An antibody against the YlxR family protein from Arthrobacter had to contend with a chemically mixed site. Aromatic and aliphatic side chains lay among arginines and glutamates, across a helix, short strands and loops. Covering nonpolar groups releases ordered water, but covering a charge is costly unless a partner replaces the water it loses.

Target sequence: MALEWIGLMSLRHQPVRTCIGCRGRDDQANLVRWSAVNHGGVSVAEVDLRRRLMGRGAWLHPRPSCVELALKRKAFNRAFRGAVDTRGVEHWLHTLQEVSTSEPPA

Starting antibody Fv: VH: DVQLQESGPSLVKPSQTLSLTCSVTGDSVTGLFWSWIRKFPGNRLEYMGYVLYDGGTRYNPSLKSRISITRDTSKNQYYLDLNSVTTEDTATYYCANFFAFYWGQGTLVTVSA VL: DIVLTQSPATLSVTPGNSVSLSCRASQSSISDVHWYQQKSHESPRLLIKYDSFRESGIPSRFSGSGSGTDFTLSINSVETEDFGMYFCQQSYKGPYTFGGGTKLEIK

Predicted complex (target, then binder):
């Protein structure tokens, strides 16, 4: 009975997560999940859209200020307990910052 | 799992507006950025533009005056409007997430009198 | 705009042999080149992201390499299911652009 109720909650409600950038709590629908994935001995931060990547998740607001703070503070390294390649996060930041101009980049 | 599906007309007359819908399941359209890409006859791909988490948009300059990408977060959908189409806009249109890492199935739109 | 030039346009190969597909950028020192496979009547499928990171579920015979202006997709021991179109894409600078594609076909 409790497991059934928990299952229904997960279908209808969003868990609250802490953004690793600003440390604010928010519904996970407003955050992006990142996971560390091993590529030939290199740990790489990757967006986890499918909820299929195993292990620890790191949650981040998709806004420039949170992404910048997470990168500056090496928050991915702390979240994943080790050195992590953040090129994917950096490129996402670059995309977010380009939207702030009046002219579309593509 | 994230899934994207395009819907809309397969035939549009010249000078009309081409309007397509992308239905997203398995994630919220507010959490990422969502894009439109088209493939012309002859296998040329063009990244048309995207809409971001806050509704901000970026468009390919070649389409700037004709393109609009919008979203409806209550329906978990985003949309393409391409104004004043010509036969040169005949293509397969894809919705996609991120930098085009995951693609919808594509919908062929023919612009013909 | 950053132009991506893929070569060769068509590559004929006997299954079991290895091939390399080239993608050259018009601007130096780019990164963020991604590789896609598209078979007839299918949507593009991501193979390699960020120059060299293989997407989950992609066979290890696929690998990406390169830096600056020259990027390569390598397919070790081509299998019959590998035939189709291959596209590179850059997401380094907007507008994001695709290469013209390489058709991989059976010899």
């Amino acid at each position: 009975m409790a497991l059934e109720w928990i299952g229904l909650m997960s279908l209808r409600h969003q868990p609250v997560r802490t953004c690793i950038g600003c440390r604010g709590r928010d519904d996970q629908a407003n955050l992006v999940r990142w996971s560390a994935v091993n590529h030939g001995g290199v740990s790489v931060a990757e967006v986890d859209l499918r909820r299929r990547l195993m292990g620890r998740g790191a949650w981040l607001h998709p806004r420039p200020s949170c992404v910048e703070l997470a990168l500056k503070r090496k928050a991915f390294n702390r979240a994943f307990r080790g050195a992590v390649d953040t090129r994917g996060v950096e490129h996402w930041l670059h995309t977010l910052q380009e939207v702030s101009t009046s002219e579309p980049p593509a | 799992d994230v899934q994207l599906q395009e819907s809309g007309p397969s035939l549009v007359k010249p000078s009309q507006t081409l309007s397509l819908t992308c239905s997203v399941t398995g994630d919220s359209v507010t959490g990422l950025f969502w894009s439109w890409i088209r493939k012309f006859p002859g296998n040329r791909l063009e990244y048309m533009g995207y809409v971001l988490y806050d509704g901000g948009t970026r468009y390919n300059p070649s389409l700037k005056s004709r393109i609009s990408i919008t979203r409806d977060t209550s329906k978990n959908q985003y949309y393409l409007d391409l104004n004043s189409v010509t036969t040169e806009d005949t293509a397969t249109y894809y919705c996609a997430n991120f930098f085009a890492f995951y693609w919808g199935q594509g919908t062929l739109v023919t612009v013909s009198a | 705009d950053i132009v991506l030039t893929q070569s060769p346009a068509t590559l004929s190969v006997t299954p079991g042999n290895s091939v390399s597909l080239s993608c050259r950028a018009s601007q130096s020192s780019i990164s963020d080149v991604h590789w896609y496979q598209q078979k007839s009547h299918e949507s593009p499928r991501l193979l390699i992201k960020y120059d060299s990171f293989r997407e989950s579920g992609i066979p290890s015979r696929f690998s990406g390499s390169g830096s600056g202006t020259d990027f390569t997709l390598s397919i070790n021991s081509v299998e019959t299911e590998d035939f189709g179109m291959y596209f590179c894409q850059q997401s380094y600078k907007g507008p994001y652009t695709f290469g013209g594609g390489t058709k991989l076909e059976i010899k």

All structures and effects on binding were predicted by computation, and none was measured. Residues are numbered sequentially along each chain; those labelled heavy or light belong to the antibody, and all others to the target. Each variant was built on and compared with the best design so far, called the template.

## Variant 1: CDR-H1 and CDR-L3

Heavy F33->P + light P95->K outperformed the starting design in silico by a wide margin. The start had no reliable binding orientation, whereas heavy P33 now rested on T95 in the target helix. Light K95 made no lasting contact. Moving a proline out of one loop and adding one to another may have reshaped both, but their contributions could not be separated. This variant became the template.

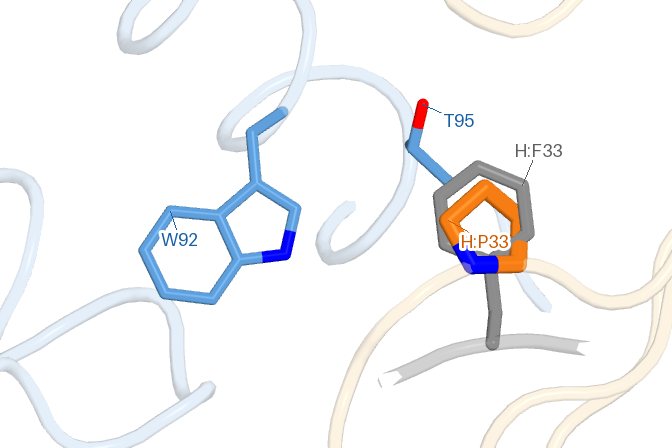
Heavy F33->P near W92 and T95, with the old side chain gray, the new one orange and target residues blue. In every panel, a dashed line is a polar contact in that particular model; the discussion ignores those that don't recur across predictions.

## Variant 2: Heavy position 27

Heavy D27->S left predicted binding essentially unchanged. Serine lay against L49 as aspartate had, suggesting that this CDR-H1 contact did not need a charge. Elsewhere, heavy F99 reached T95, while heavy G31 lost its backbone hydrogen bond to W92. The template was kept.

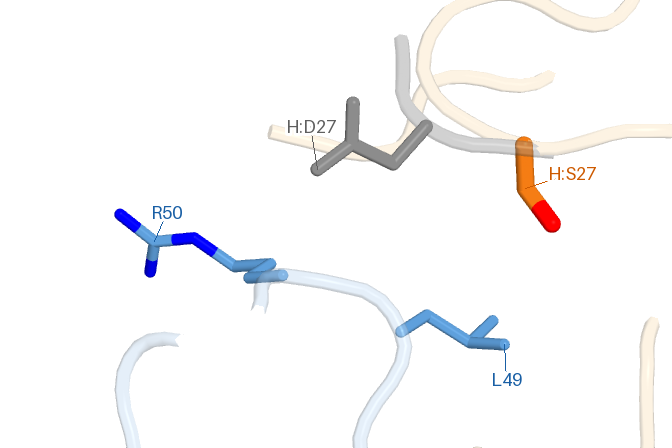
Heavy D27->S beside L49 and R50.

## Variant 3: Two CDR-L2 aromatics

Light Y50->D + light F53->L was predicted to weaken binding severely. In the template, light Y50 covered R87 and G88 and made a backbone hydrogen bond to R87, while light F53 lay across H39, V42 and V44. The variant had no dependable orientation. Removing both rings probably sacrificed too much packing, even though aspartate might seem a natural partner for arginine.

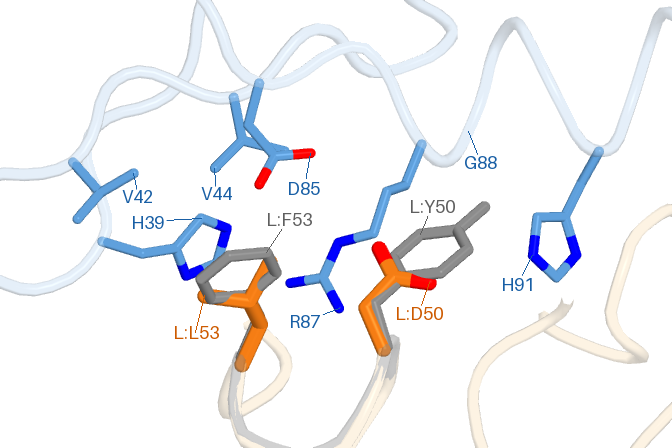
Light Y50->D + light F53->L overlaid on the template's pose, near H39, V42, V44, R87 and G88.

## Variant 4: CDR-H2 and CDR-L1

Heavy Y50->W + light D32->L badly underperformed in silico. Heavy Y50 had packed on T95 and hydrogen-bonded to its backbone; tryptophan, lacking the hydroxyl, met V99 instead. Leucine still touched R87 but could not replace the salt bridge of light D32. The antibody shifted, losing CDR-H1 contacts with V47 and W92. New packing on the helix apparently did not offset these losses.

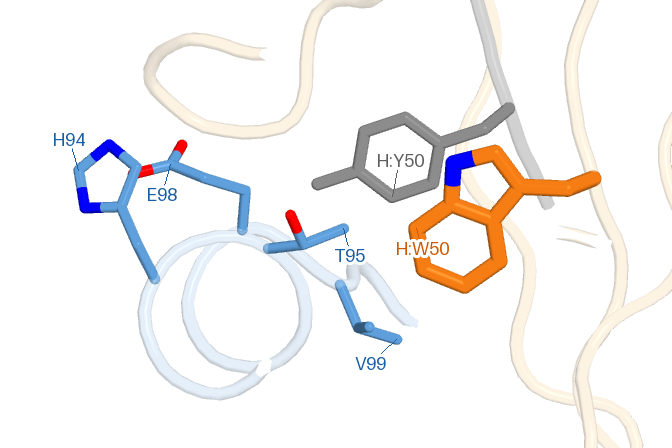
Heavy Y50->W near T95, E98 and V99.

## Variant 5: Two loop glycines

A large loss of affinity was predicted for heavy G56->Y + light G94->K. Heavy G56 had grazed V99, and light G94 had grazed H94 and E98. Tyrosine found no stable partner, while lysine packed on E98 without a salt bridge. The antibody moved, and light Y96 lost its hydrogen bond to T95. Glycine permits backbone angles that other residues resist, so either loop may have been strained.

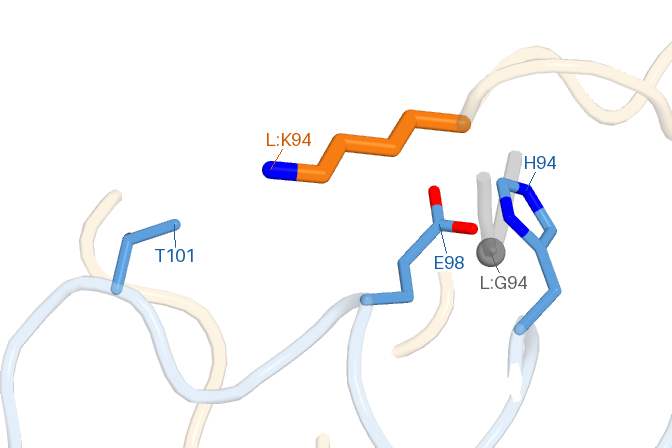
Light G94->K near H94, E98 and T101.

## Variant 6: CDR-H1 and CDR-H2

Heavy T30->M + heavy L32->S + heavy Y50->T underperformed the template in silico. Methionine lost a marginal contact with A29, serine gave up the leucine's packing on V47, and threonine no longer reached T95. Heavy L52 also left L96. Shortening the side chains at heavy 32 and 50 plausibly exposed nonpolar surface, although neither mutation was tested alone.

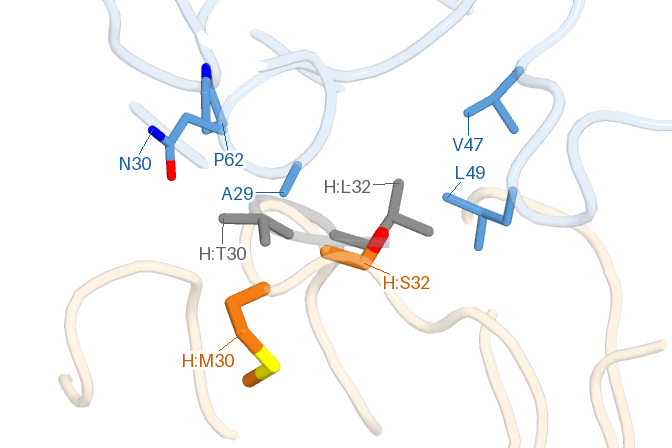
Heavy L32->S + heavy T30->M near A29, V47 and L49.

## Variant 7: CDR-H2 and the light framework

Heavy L52->R + heavy R58->Y + light K49->S was predicted to weaken binding greatly. At heavy 52, packing on L96 and V99 gave way to hydrogen bonds with the backbone of T95 and E98. Heavy Y58 packed on E98, as arginine had. Light S49 lost the salt bridge to E46, and in the shifted complex light E55 approached that glutamate. Like-charge repulsion and lost hydrophobic contact were both plausible causes.

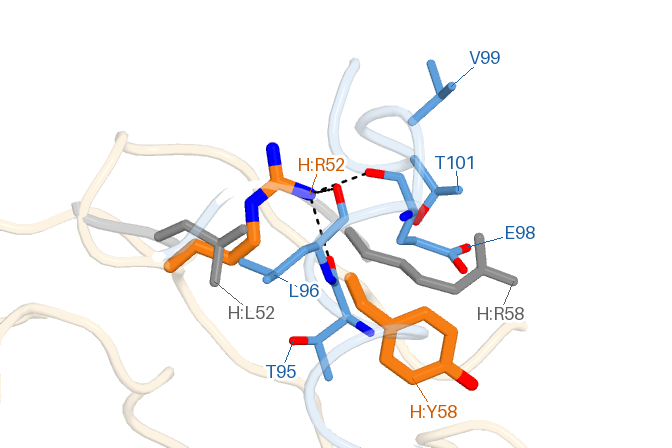
Heavy L52->R + heavy R58->Y near T95, L96, E98 and V99.

## Variant 8: Heavy position 56

On its own, heavy G56->V underperformed in silico. Valine packed on V99, which glycine had only brushed, but light Y96 lost its hydrogen bond to T95. The added nonpolar contact brought no net benefit, perhaps because a branched side chain fitted this part of CDR-H2 poorly.

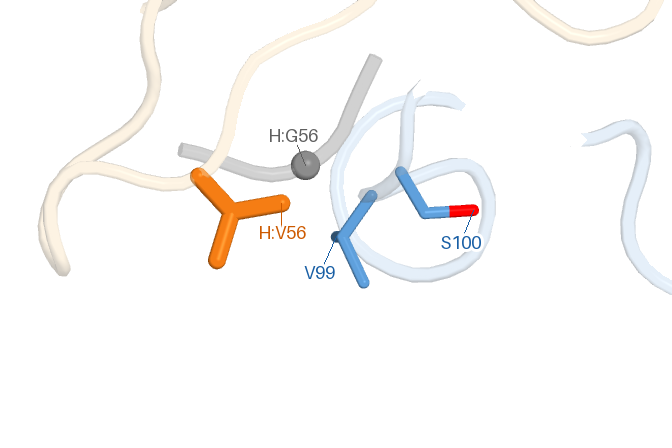
Heavy G56->V beside V99 and S100.

## Variant 9: Light position 91

Light S91->N was predicted to strengthen binding. Serine had scarcely reached H91, whereas the longer asparagine packed against it. Its amide may have filled a small gap between CDR-L3 and the helix while remaining polar enough to suit histidine. This variant became the template.

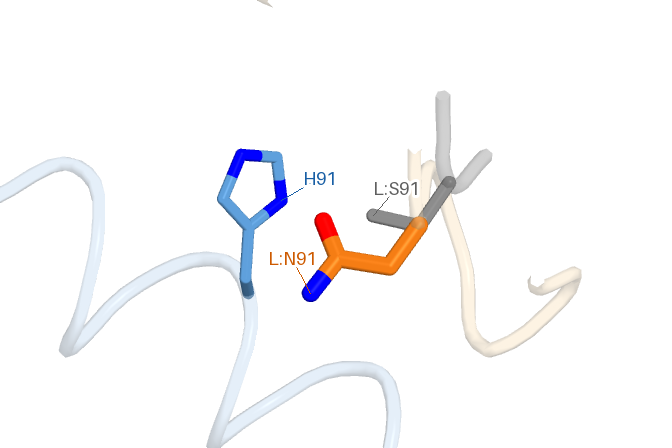
Light S91->N beside H91.

## Variant 10: An acid in CDR-H2

Heavy G56->D matched the template in silico. Glycine had skimmed V99 and S100, and aspartate made no steady contact. New packing on V32, W92 and R63 accompanied the loss of hydrogen bonds from heavy G31 and heavy Y50. Glycine was therefore not indispensable here, though the contacts did not explain why aspartate fared better than valine. The mutation was not retained.

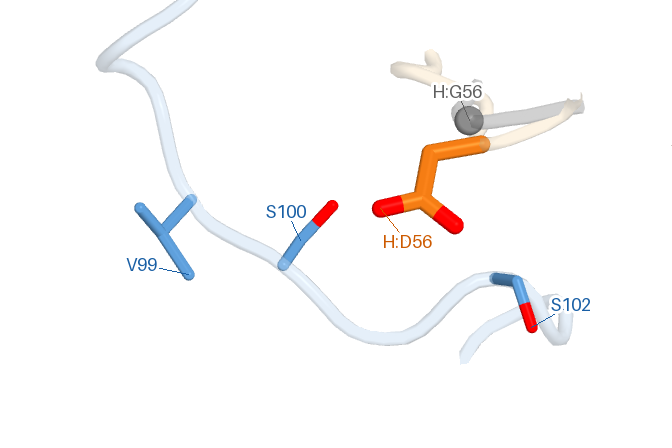
Heavy G56->D near V99, S100 and S102.

## Variant 11: CDR-H2 and CDR-H3

Heavy Y53->L + heavy F99->I + heavy Y102->W outperformed the template in silico. Isoleucine kept the phenylalanine's contacts with H91 and W92 and added W34, suggesting a good fit among these rings. Tryptophan, like tyrosine, covered L49, and neither residue at heavy 53 held a contact. Heavy T30 replaced heavy A100 against L49. Light Y96 lost its hydrogen bond to T95, so that bond was evidently dispensable. No mutation could be credited alone, and all three entered the template.

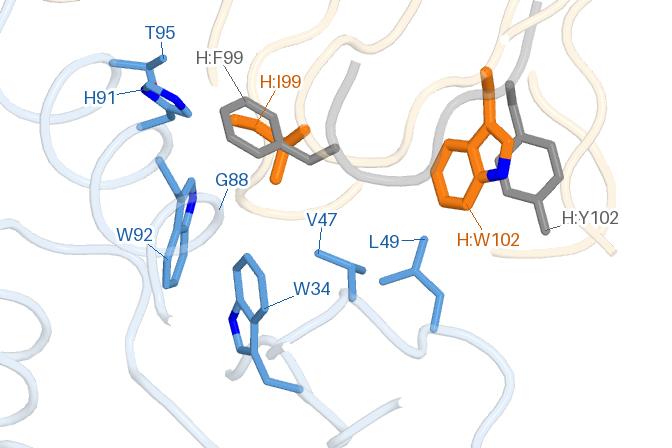
Heavy F99->I + heavy Y102->W near W34, L49, H91 and W92.

## Variant 12: Light position 96

Light Y96->I made no appreciable difference to predicted binding. The tyrosine by now only grazed T95, and isoleucine made no lasting contact, so there was probably little to lose. Light K93 reached H94 while heavy L32 left L49. The template stood.

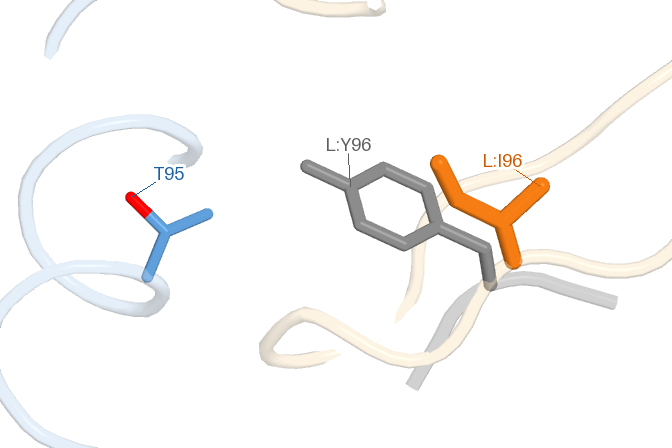
Light Y96->I near T95.

## Variant 13: Three light-chain positions

Predicted binding weakened sharply with light K49->Y + light Y50->H + light Y96->S, and no credible orientation remained. Light K49 had paired with E46, and light Y50 had spanned V44, R87 and G88. Since light Y96 had just proved replaceable, the likelier cause was removing the positive charge, shrinking the neighbouring ring, or both.

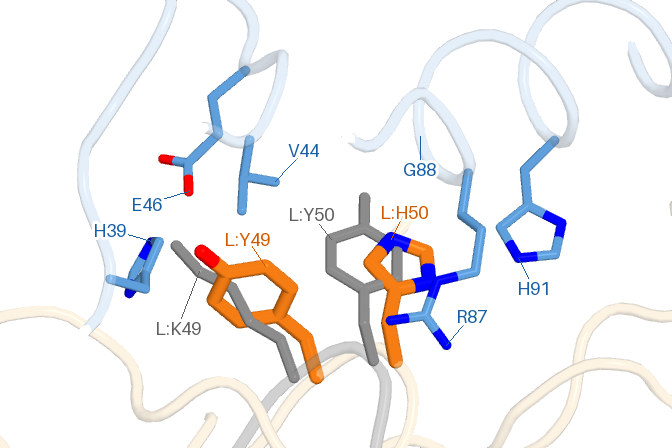
Light Y50->H + light K49->Y overlaid on the template's pose, near V44, E46, R87 and G88.

## Variant 14: Two tyrosines near the helix

In silico, heavy Y50->A + light Y96->F underperformed. Alanine could neither pack on T95 and V99 nor hydrogen-bond to the T95 backbone, whereas the light-chain mutation removed only a glancing contact. The antibody shifted, gaining contacts with R50 and P62 but leaving V47 and L96. All three replacements of heavy Y50 had now accompanied losses, implicating the tyrosine, though always alongside other mutations.

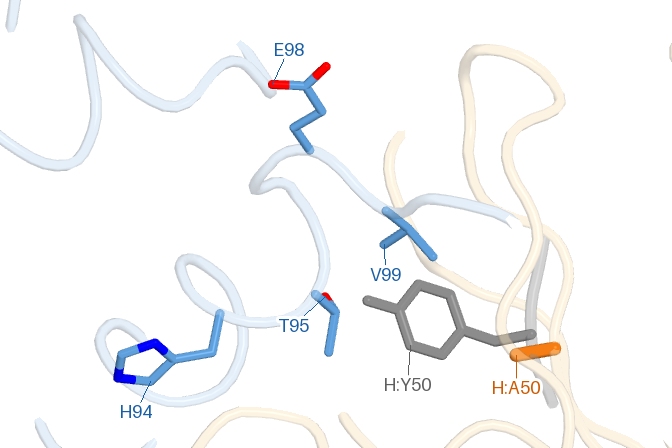
Heavy Y50->A near T95, E98 and V99.

## Variant 15: CDR-H1 and CDR-L1

Heavy D27->L + light S31->Q was neutral in silico. Leucine kept the packing on L49 but forfeited the salt bridge that heavy D27 made with R51 in this template. Glutamine brushed R87 and H91, as serine had, and also E90. The salt bridge may have contributed little, as is common for ion pairs exposed to water. Neither mutation was kept.

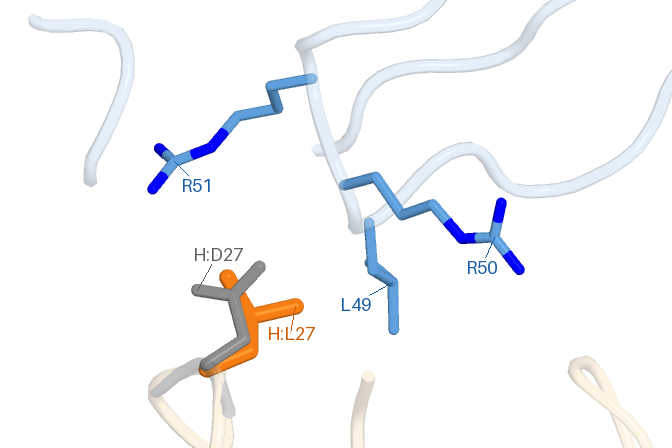
Heavy D27->L near L49, R50 and R51.

## Variant 16: Heavy positions 57 and 99

Heavy T57->F + heavy I99->D was predicted to bind about as well as the template. Phenylalanine preserved the main-chain hydrogen bond with S100 and added packing along S100, T101 and S102. Aspartate touched W92 but lost W34 and H91, and heavy R58 lost its salt bridge to E98. Gains and losses may have cancelled, or these contacts may have mattered little. The template was unchanged.

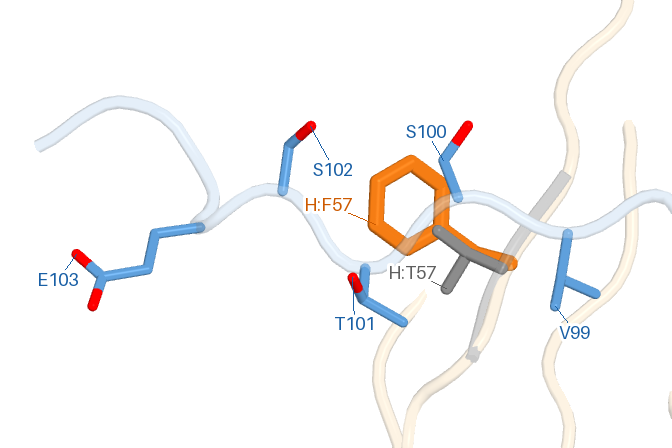
Heavy T57->F alongside S100, T101 and S102.

## Variant 17: Serine in CDR-L3

The reversion light N91->S performed on a par with the template in silico. Serine now packed on H91, as asparagine did. The earlier advantage of asparagine thus seemed to depend on context, perhaps because the intervening heavy-chain mutations had adjusted the fit. Asparagine stayed.

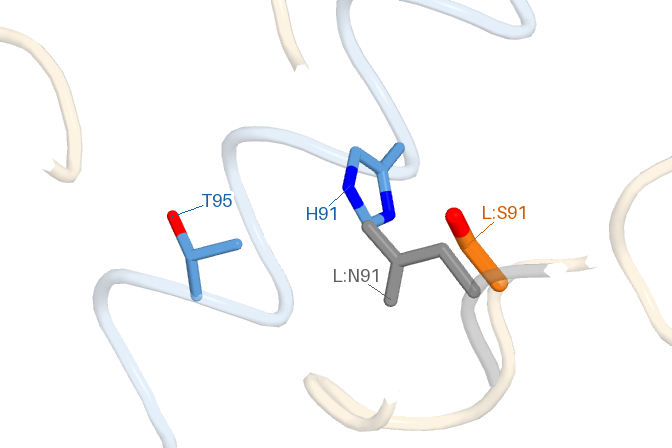
Light N91->S near H91 and T95.

## Variant 18: CDR-H1 and CDR-L2

With heavy D27->S + light Y50->M, predicted affinity held steady. Serine lost the salt bridge to R51 and only skimmed L49 and R50. Methionine gave up V44 and G88 but kept both the packing on R87 and the backbone hydrogen bond to it. A long nonpolar side chain could apparently substitute for this ring while light K49 and light F53 remained. The template was retained.

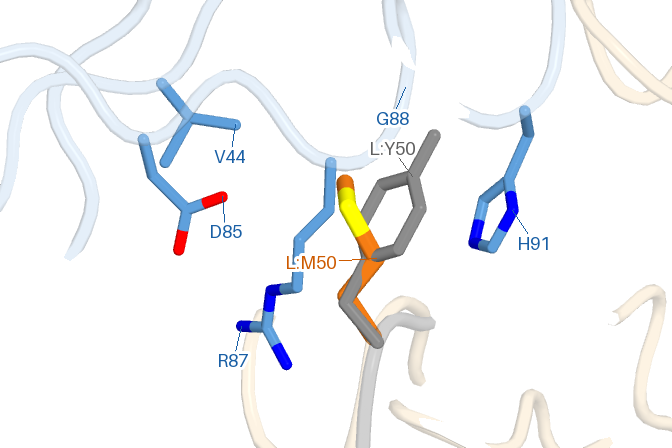
Light Y50->M near V44, R87 and G88.

## The resulting design

Variant 11 was the best design overall, far outperforming the start in silico with a confidently modelled interface. It carried heavy F33->P + Y53->L + F99->I + Y102->W and light S91->N + P95->K.

Final sequence: VH: DVQLQESGPSLVKPSQTLSLTCSVTGDSVTGLPWSWIRKFPGNRLEYMGYVLLDGGTRYNPSLKSRISITRDTSKNQYYLDLNSVTTEDTATYYCANFIAFWWGQGTLVTVSA VL: DIVLTQSPATLSVTPGNSVSLSCRASQSSISDVHWYQQKSHESPRLLIKYDSFRESGIPSRFSGSGSGTDFTLSINSVETEDFGMYFCQQNYKGKYTFGGGTKLEIK

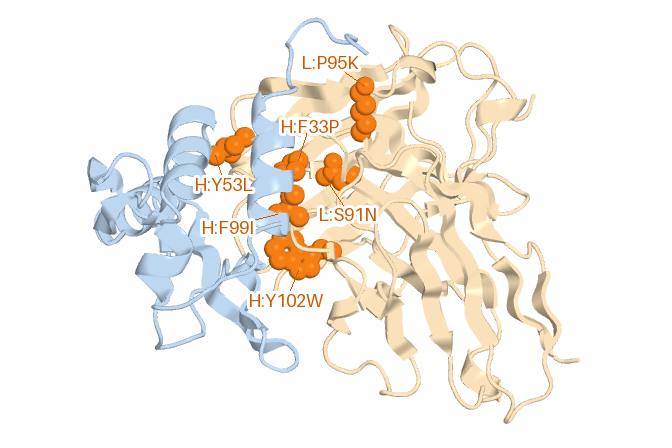
The whole final complex, with the target pale blue, the antibody pale orange and side chains that differ from the start as orange spheres.

The predictions favored nonpolar coverage of the target helix and its neighbours: heavy P33 on T95, leucine at heavy 32 against V47, L49 and W92, and leucine at heavy 52 against L96 and V99. Tyrosine at heavy 50 supplied both packing and a hydrogen bond at T95. Heavy I99 and heavy W102 suited the aromatic cluster and L49, respectively, although neither was shown to be essential.

On the light chain, the preferred arrangement was lysine at 49 opposite E46, tyrosine or methionine at 50 against R87, and phenylalanine at 53 over H39, V42 and V44. Aspartates at light 32 and 51 offered polar partners to H91 and R87, and either asparagine or serine served at light 91. Heavy 27 and light 96 tolerated substitution.

The predictions argued against valine at heavy 56 and against combinations that stripped both CDR-L2 rings, removed light K49, replaced heavy Y50, made the contacting leucines polar, or put large side chains at both heavy 56 and light 94. Because most losses involved several mutations, these preferences described patches of the interface more securely than individual residues.